Biochemist: An arginine on a strand of our target, the small subunit of a bacterial assimilatory nitrite reductase, meets a tyrosine, a tryptophan and an aspartate of the starting nanobody.

Target: MEALENAVSDLNVTPVWKRLCLMEEIPRLGSRVVKSSAGDLAVFRTADDEVFAVHDKCPHKGGPLSQGIVHGRSVTCPLHSWKIDLTTGQAQAPDVGCTKPFRVKVEDGLVWLALG

Nanobody: DVQLVESGGGLVQAGGSLRLSCAASGFTFSTYTMYWGRQAPGKGREWVSGIRGDKGVTAYASSVKGRFTISRDNAKNTLYLQMNNLKPEDTALYYCVKDNYPPGSRTFYVDGEDYWGQGTQVTVSS

A model of the two together, with the target as the first chain:
């Protein structure tokens, strides 16, 4: 049974979605810190009610991205004004570096997060 | 002590309706977001619906949207789930779930920090 379980599950890897919160608990153009087994994450909500999740750590010097300013689909790090693309977790040119993105979705006002 | 006691489950034919209730005690019910979850036989726990304390925000899993309605009566400390047009795949143990964060929290924790009740069984026959 173990081999069957592994083979069937692995063929169509589906993320394990965990309930996080109602979307209204995340301010527009803002964020919330999420404590997890994968470390601290920042979950952002854009003006258009898109959500994005990245490690809550700027790639430059580790400043908390959750305290940054959201612009479109980017966040500006509070320490040195690096702009991080929330869709990829990558610093925008001319800066170089990335923070890990996590899959996150909104379904009918409920936010779901995948850690793996 | 937080207590969540679900009731209203039972056996129903496909297409039928049930109304679940959850009596809550041991916390300030009206301020916390509440959820319904369920677990089908042999499956993991699945979130069904949620409602904020001020009743202004509700959310539904796509599998139940349009058929289920979450509501609450803050004066009676009771959470409800009206389930219409029930299908055999809705068969599950249904749980009342209390969000573990205080109102207005800036920090959340993922699953496992919520308080879950004992559940009420819903069985939908074809």
């Amino acid at each position: 049974m173990e081999a069957l379980e592994n083979a069937v599950s692995d063929l169509n890897v589906t993320p394990v979605w965990k309930r996080l919160c109602l979307m209204e608990e995340i301010p527009r153009l803002g964020s919330r810190v999420v404590k997890s087994s994968a470390g601290d994450l920042a979950v952002f909500r854009t003006a258009d009610d898109e959500v994005f999740a990245v490690h809550d750590k700027c790639p430059h010097k580790g400043g908390p991205l959750s305290q940054g300013i959201v612009h479109g689909r980017s966040v500006t790090c509070p320490l040195h004004s690096w702009k991080i693309d929330l869709t990829t977790g990558q610093a925008q040119a001319p800066d170089v570096g990335c923070t890990k993105p996590f899959r996150v979705k909104v379904e009918d006002g409920l936010v779901w997060l995948a850690l793996g | 002590d937080v207590q969540l006691v679900e009731s209203g489950g039972g056996l129903v034919q496909a297409g039928g309706s049930l109304r679940l209730s959850c009596a809550a005690s041991g916390f300030t019910f009206s301020t916390y977001t509440m959820y319904w979850g369920r677990q089908a036989p042999g499956k993991g726990r699945e979130w069904v619906s949620g409602i904020r304390g001020d009743k202004g925000v509700t959310a539904y899993a796509s599998s139940v949207k349009g058929r289920f309605t979450i509501s609450r009566d803050n004066a009676k400390n009771t959470l409800y789930l009206q389930m219409n047009n029930l299908k055999p795949e809705d068969t599950a143990l249904y749980y009342c779930v209390k969000d573990n964060y205080p109102p207005g929290s800036r920090t959340f924790y993922v699953d496992g920090e919520d308080y879950w009740g004992q559940g009420t069984q819903v069985t939908v026959s074809s």

Structural biologist: All structures and outcomes here are computed, not measured. Numbering runs sequentially along each chain, and residues are the nanobody's unless called the target's.

Biochemist: In CDR3, Phe108 rests against target Cys21, Glu25 and Arg32, pairing its backbone with target Val33 and Lys35. Is Phe108→Lys an upgrade?

Structural biologist: No, a predicted downgrade, with no reliable pose. Lysine probably sacrifices ring packing and puts positive charge beside target Arg32.

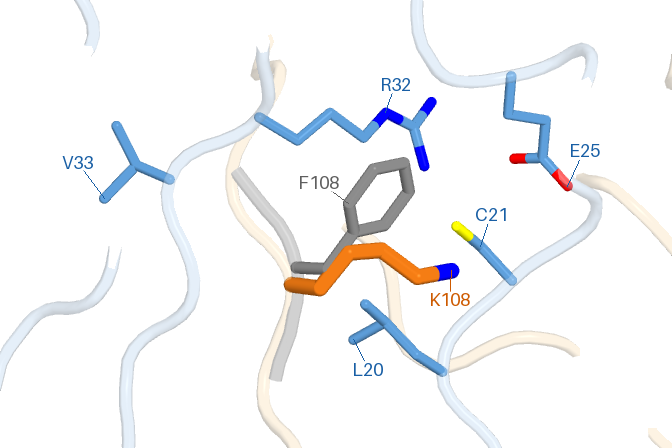
Phe108→Lys, old side chain gray and new orange, with target Cys21, Glu25 and Arg32 in blue. Throughout, dashed lines are the polar contacts of just the one model drawn; some don't hold up in repeat predictions, and the text doesn't count them.

Biochemist: Asp99 in CDR3 only grazes target Arg19. Is the Asp99→Pro mutant a stronger binder?

Structural biologist: Yes, predicted to be far stronger, and it becomes the working design. Proline also just grazes the arginine, but Thr33 and Tyr101 gain hydrogen bonds to target Glu25, which loses its salt bridge with Arg52. Proline may help by shaping the loop.

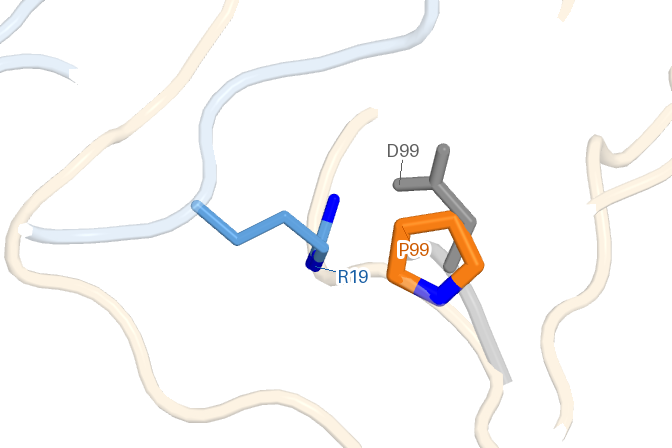
Asp99→Pro beside target Arg19.

Biochemist: Tyr109 leans on target Lys35, and Asp114 salt-bridges target Arg19. Are Tyr109→Gln and Asp114→Tyr, both in CDR3, likely to make it stickier?

Structural biologist: No, it's predicted to be far less sticky, with no convincing placement. The missing salt bridge is a plausible cause.

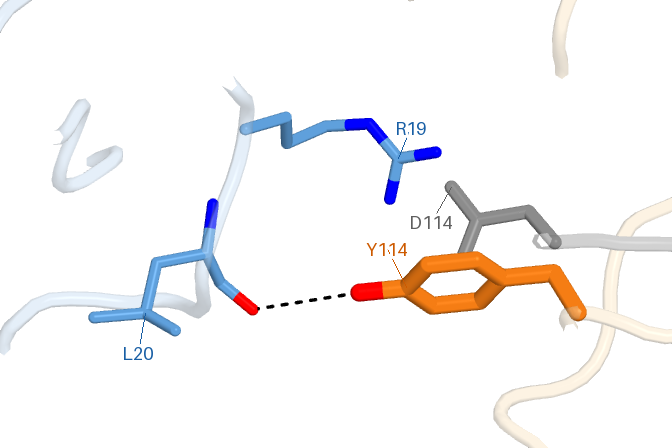
Asp114→Tyr near target Arg19 and Leu20.

Biochemist: CDR2's Arg52 hydrogen-bonds target Glu24's backbone. Phe108 touches target Leu20, Cys21 and Arg32; Val110 sits among target Lys18, Val34 and Leu115; Gly112 has no steady partner. What do Arg52→Tyr, Phe108→Tyr, Val110→Ile and Gly112→Leu do to complex formation?

Structural biologist: It's predicted to be favoured, so all four carry forward. Tyr52 lies against target Glu24 and Glu25, Tyr108 hydrogen-bonds Glu25 as Tyr101 lets go, and Ile110 reaches target Leu20. Leu112 makes no lasting contact. Fuller packing may help, but no change earns individual credit.

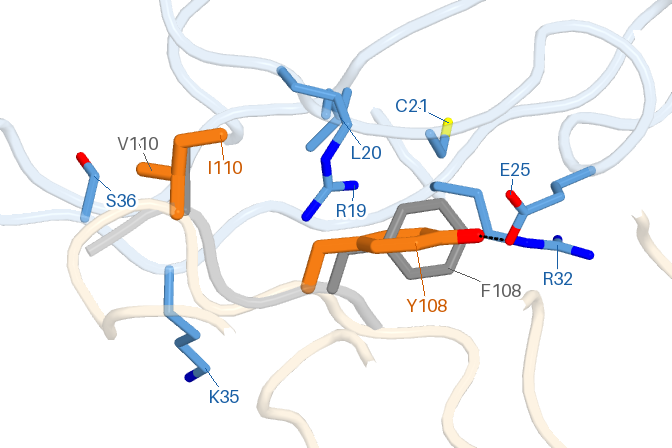
Val110→Ile and Phe108→Tyr with target Leu20, Glu25, Arg32 and Lys35.

Biochemist: CDR1's Thr33 touches target Leu22 and hydrogen-bonds target Glu25. Is Thr33→Ala an upgrade over the working design?

Structural biologist: No, a computed downgrade. Alanine scarcely reaches the glutamate, and Tyr35's new bond to it apparently cannot replace threonine's hydroxyl and packing.

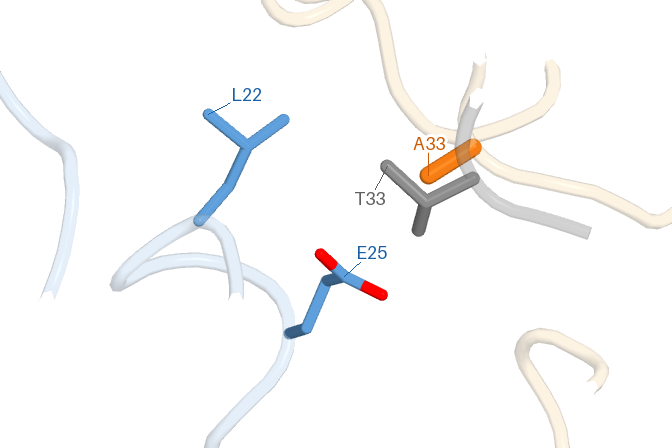
Thr33→Ala beside target Leu22 and Glu25.

Biochemist: Tyr35, also in CDR1, hydrogen-bonds target Arg19 and nestles against target Leu22 and Leu110. Does the Tyr35→Val mutant bind more strongly?

Structural biologist: No, it's modelled as much weaker. Valine only brushes the arginine, and Tyr108 loses its bond to target Glu25. Valine seems too short to cover this patch.

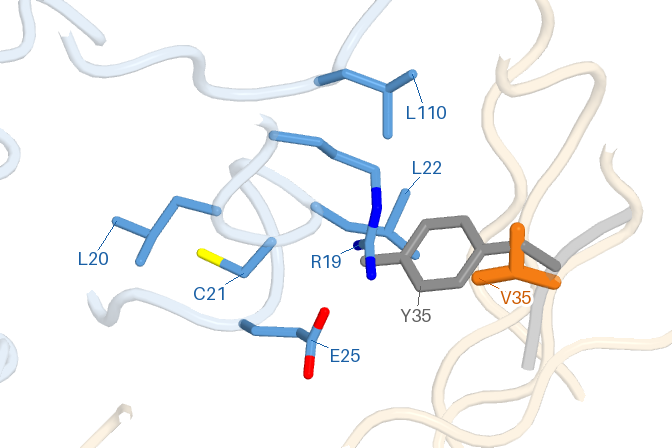
Tyr35→Val facing target Arg19, Leu22 and Leu110.

Biochemist: Leu112 has no steady contact, while Asp114 pairs with target Arg19. Would Leu112→Val with Asp114→Gly be stickier?

Structural biologist: No, it's expected to be much less sticky. Neither new residue engages the target, and Tyr35's hydrogen bond to the arginine also goes. Losing both polar links is the likely cost.

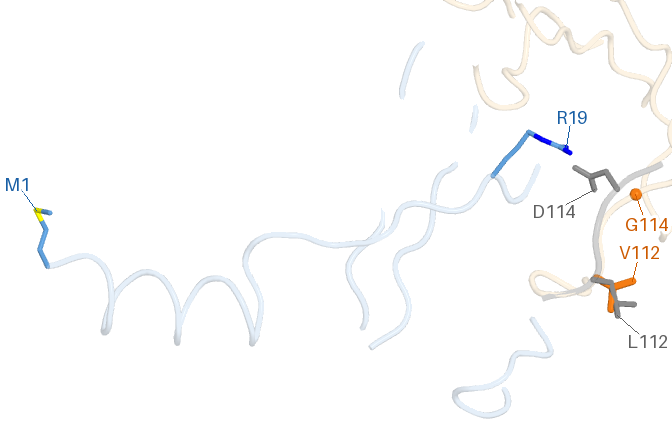
Asp114→Gly and Leu112→Val with target Met1 and Arg19.

Biochemist: Back to Tyr35, against target Arg19, Leu22 and Leu110. How does Tyr35→Lys affect complex formation?

Structural biologist: It's predicted to be strongly disfavoured. Lysine finds no stable partner, and Asp114's salt bridge disappears. As with valine, losing the ring and hydroxyl probably hurts, and repulsion from the arginine may contribute.

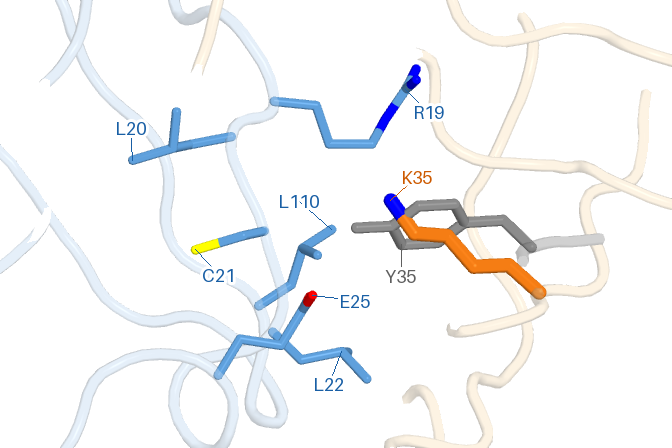
Tyr35→Lys facing target Arg19, Leu22 and Leu110.

Biochemist: Tyr52 covers target Glu24 and Glu25, Ala59 skims target Leu22 and Asp108, Arg106 abuts like-charged target Arg32, and Tyr109 touches target Lys35. Are Tyr52→His, Ala59→Asn, Arg106→Ile and Tyr109→Gln an upgrade?

Structural biologist: No, a predicted downgrade. Asn59 bonds to target Asp108's backbone and the like-charge pairing goes, but contacts with target Glu24 and Arg32 are lost, as is Tyr108's bond to target Glu25. Those losses may outweigh the gains.

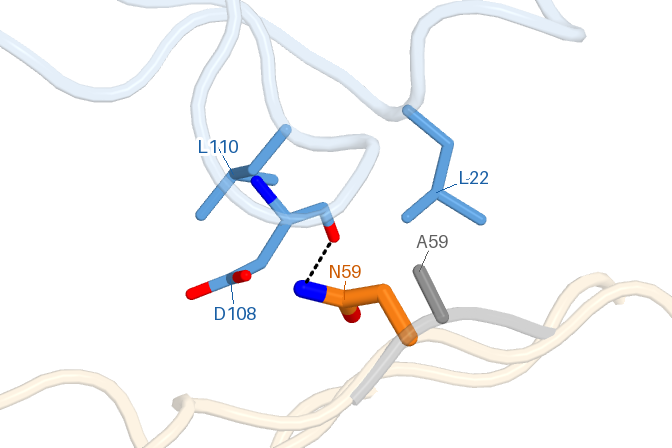
Ala59→Asn near target Leu22, Asp108 and Leu110.

Biochemist: Tyr52 again, on target Glu24 and Glu25. Is the Tyr52→Leu mutant stronger?

Structural biologist: No, it's predicted to bind about as well, so tyrosine stays. Leucine touches target Leu22 and Glu25, apparently an even trade.

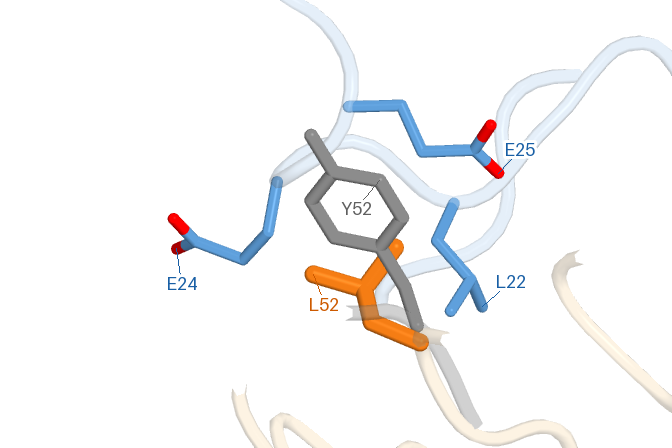
Tyr52→Leu beside target Leu22, Glu24 and Glu25.

Biochemist: Thr33 bonds to target Glu25; CDR3's Asp111 salt-bridges target Lys18 and hydrogen-bonds target Ser37. Should Thr33→Met with Asp111→Tyr be stickier?

Structural biologist: No, far less sticky in the prediction, and no dependable pose emerges. Bulky replacements may disrupt these short polar links.

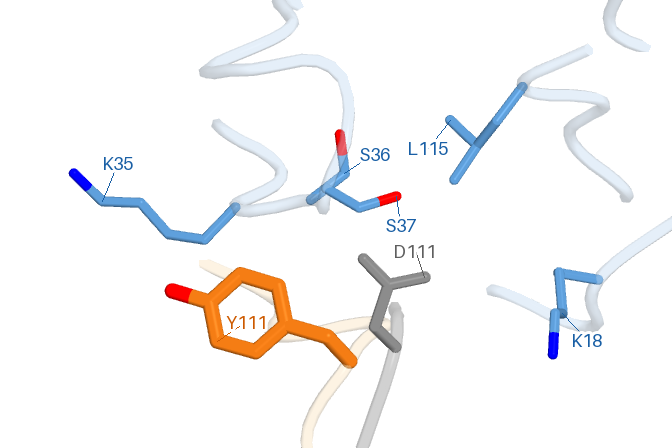
Asp111→Tyr near target Lys18 and Ser37.

Biochemist: Arg106 meets target Arg32, Ile110 contacts target Leu20, Val34 and Leu115, Leu112 lacks a partner, and Asp114 holds target Arg19. What happens to complex formation with Arg106→Tyr, Ile110→Thr, Leu112→Ile and Asp114→Pro?

Structural biologist: It's predicted to be heavily disfavoured, without a trustworthy pose. Polar threonine in a greasy patch and the missing carboxylate are both suspects.

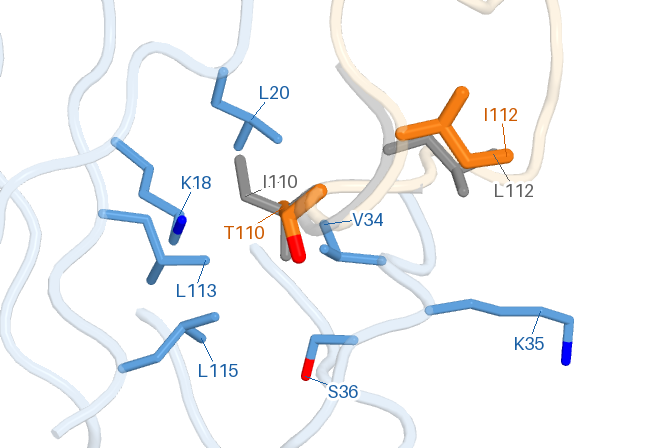
Ile110→Thr and Leu112→Ile with target Leu20, Val34 and Leu115.

Biochemist: Thr33 bonds to target Glu25, Pro99 grazes target Arg19, Asp114 salt-bridges it, and Glu113 has no steady contact. Are Thr33→Val, Pro99→Tyr, Glu113→Asp and Asp114→Pro an upgrade?

Structural biologist: No, a large computed downgrade. Tyr99 hydrogen-bonds target Arg19 and Leu20's backbone, but threonine's bond and the salt bridge vanish. Moving the proline may also distort CDR3.

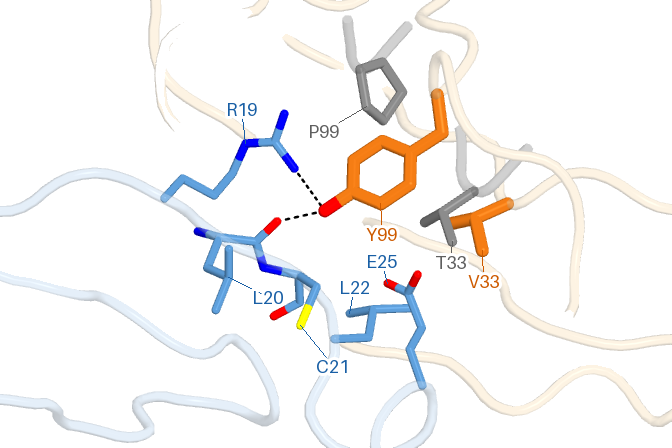
Pro99→Tyr and Thr33→Val with target Arg19, Leu20 and Glu25.

Biochemist: CDR3's Pro102 makes no lasting contact, while Asp111 engages target Lys18 and Ser37. Is the mutant with Pro102→Asp and Asp111→Glu stronger?

Structural biologist: Yes, predicted stronger, and both changes enter the working design. Glu111 gives up the salt bridge but keeps the serine bonds and settles against target Ser36, Ser37 and Leu115. Its extra reach may help, though Asp102, without a steady contact, could act indirectly.

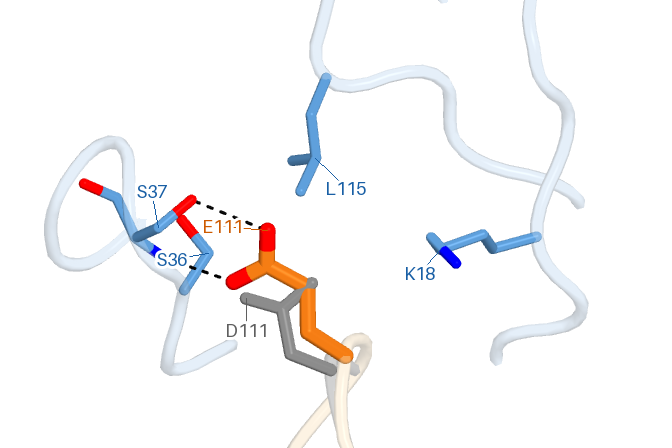
Asp111→Glu among target Lys18, Ser36, Ser37 and Leu115.

Biochemist: Tyr108 touches target Leu20, Cys21 and Arg32 and bonds to target Glu25. Is Tyr108→Ile likely to be stickier?

Structural biologist: No, it's expected to be less sticky. Isoleucine keeps the backbone pairing but misses the arginine and glutamate, suggesting that this position needs a ring's reach.

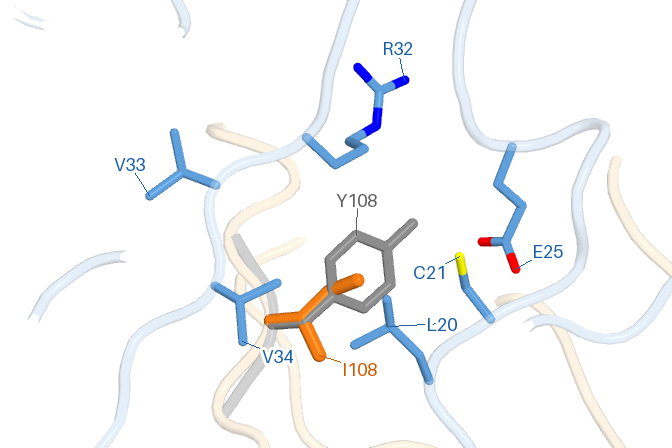
Tyr108→Ile with target Leu20, Cys21, Glu25 and Arg32.

Biochemist: Which design comes out best?

Structural biologist: The one carrying Tyr52, Pro99, Asp102, Tyr108, Ile110, Glu111 and Leu112, predicted to bind far better than the start: DVQLVESGGGLVQAGGSLRLSCAASGFTFSTYTMYWGRQAPGKGREWVSGIYGDKGVTAYASSVKGRFTISRDNAKNTLYLQMNNLKPEDTALYYCVKPNYDPGSRTYYIELEDYWGQGTQVTVSS

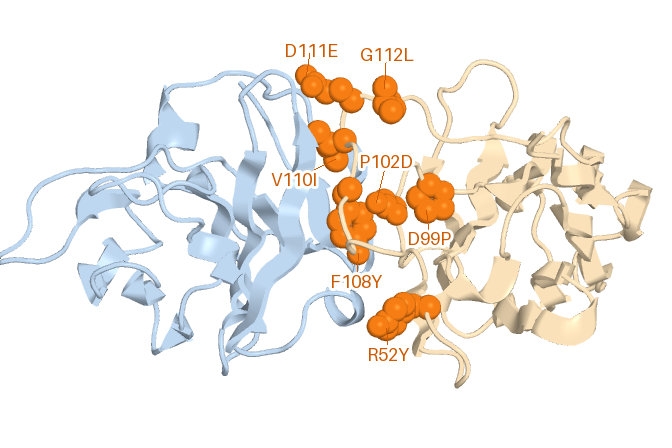
The final complex, target pale blue and nanobody pale orange, with changed side chains as orange spheres.

Biochemist: So what does this target want?

Structural biologist: The predictions favour holding target Arg19 with Tyr35's ring and hydroxyl and Asp114's charge, although that aspartate is never changed alone. Target Glu25 suits hydroxyls from Thr33 and Tyr108. CDR3 pairs its backbone with target Val33 and Lys35, doing best with proline at 99, an aromatic at 108 and, judging from combined changes, a branched hydrophobe at 110 and glutamate at 111. Position 52 accepts tyrosine or leucine. The predictions argue against shrinking 33 or 35, putting lysine at 35 or 108 near the target's arginines, or removing the acid at 114.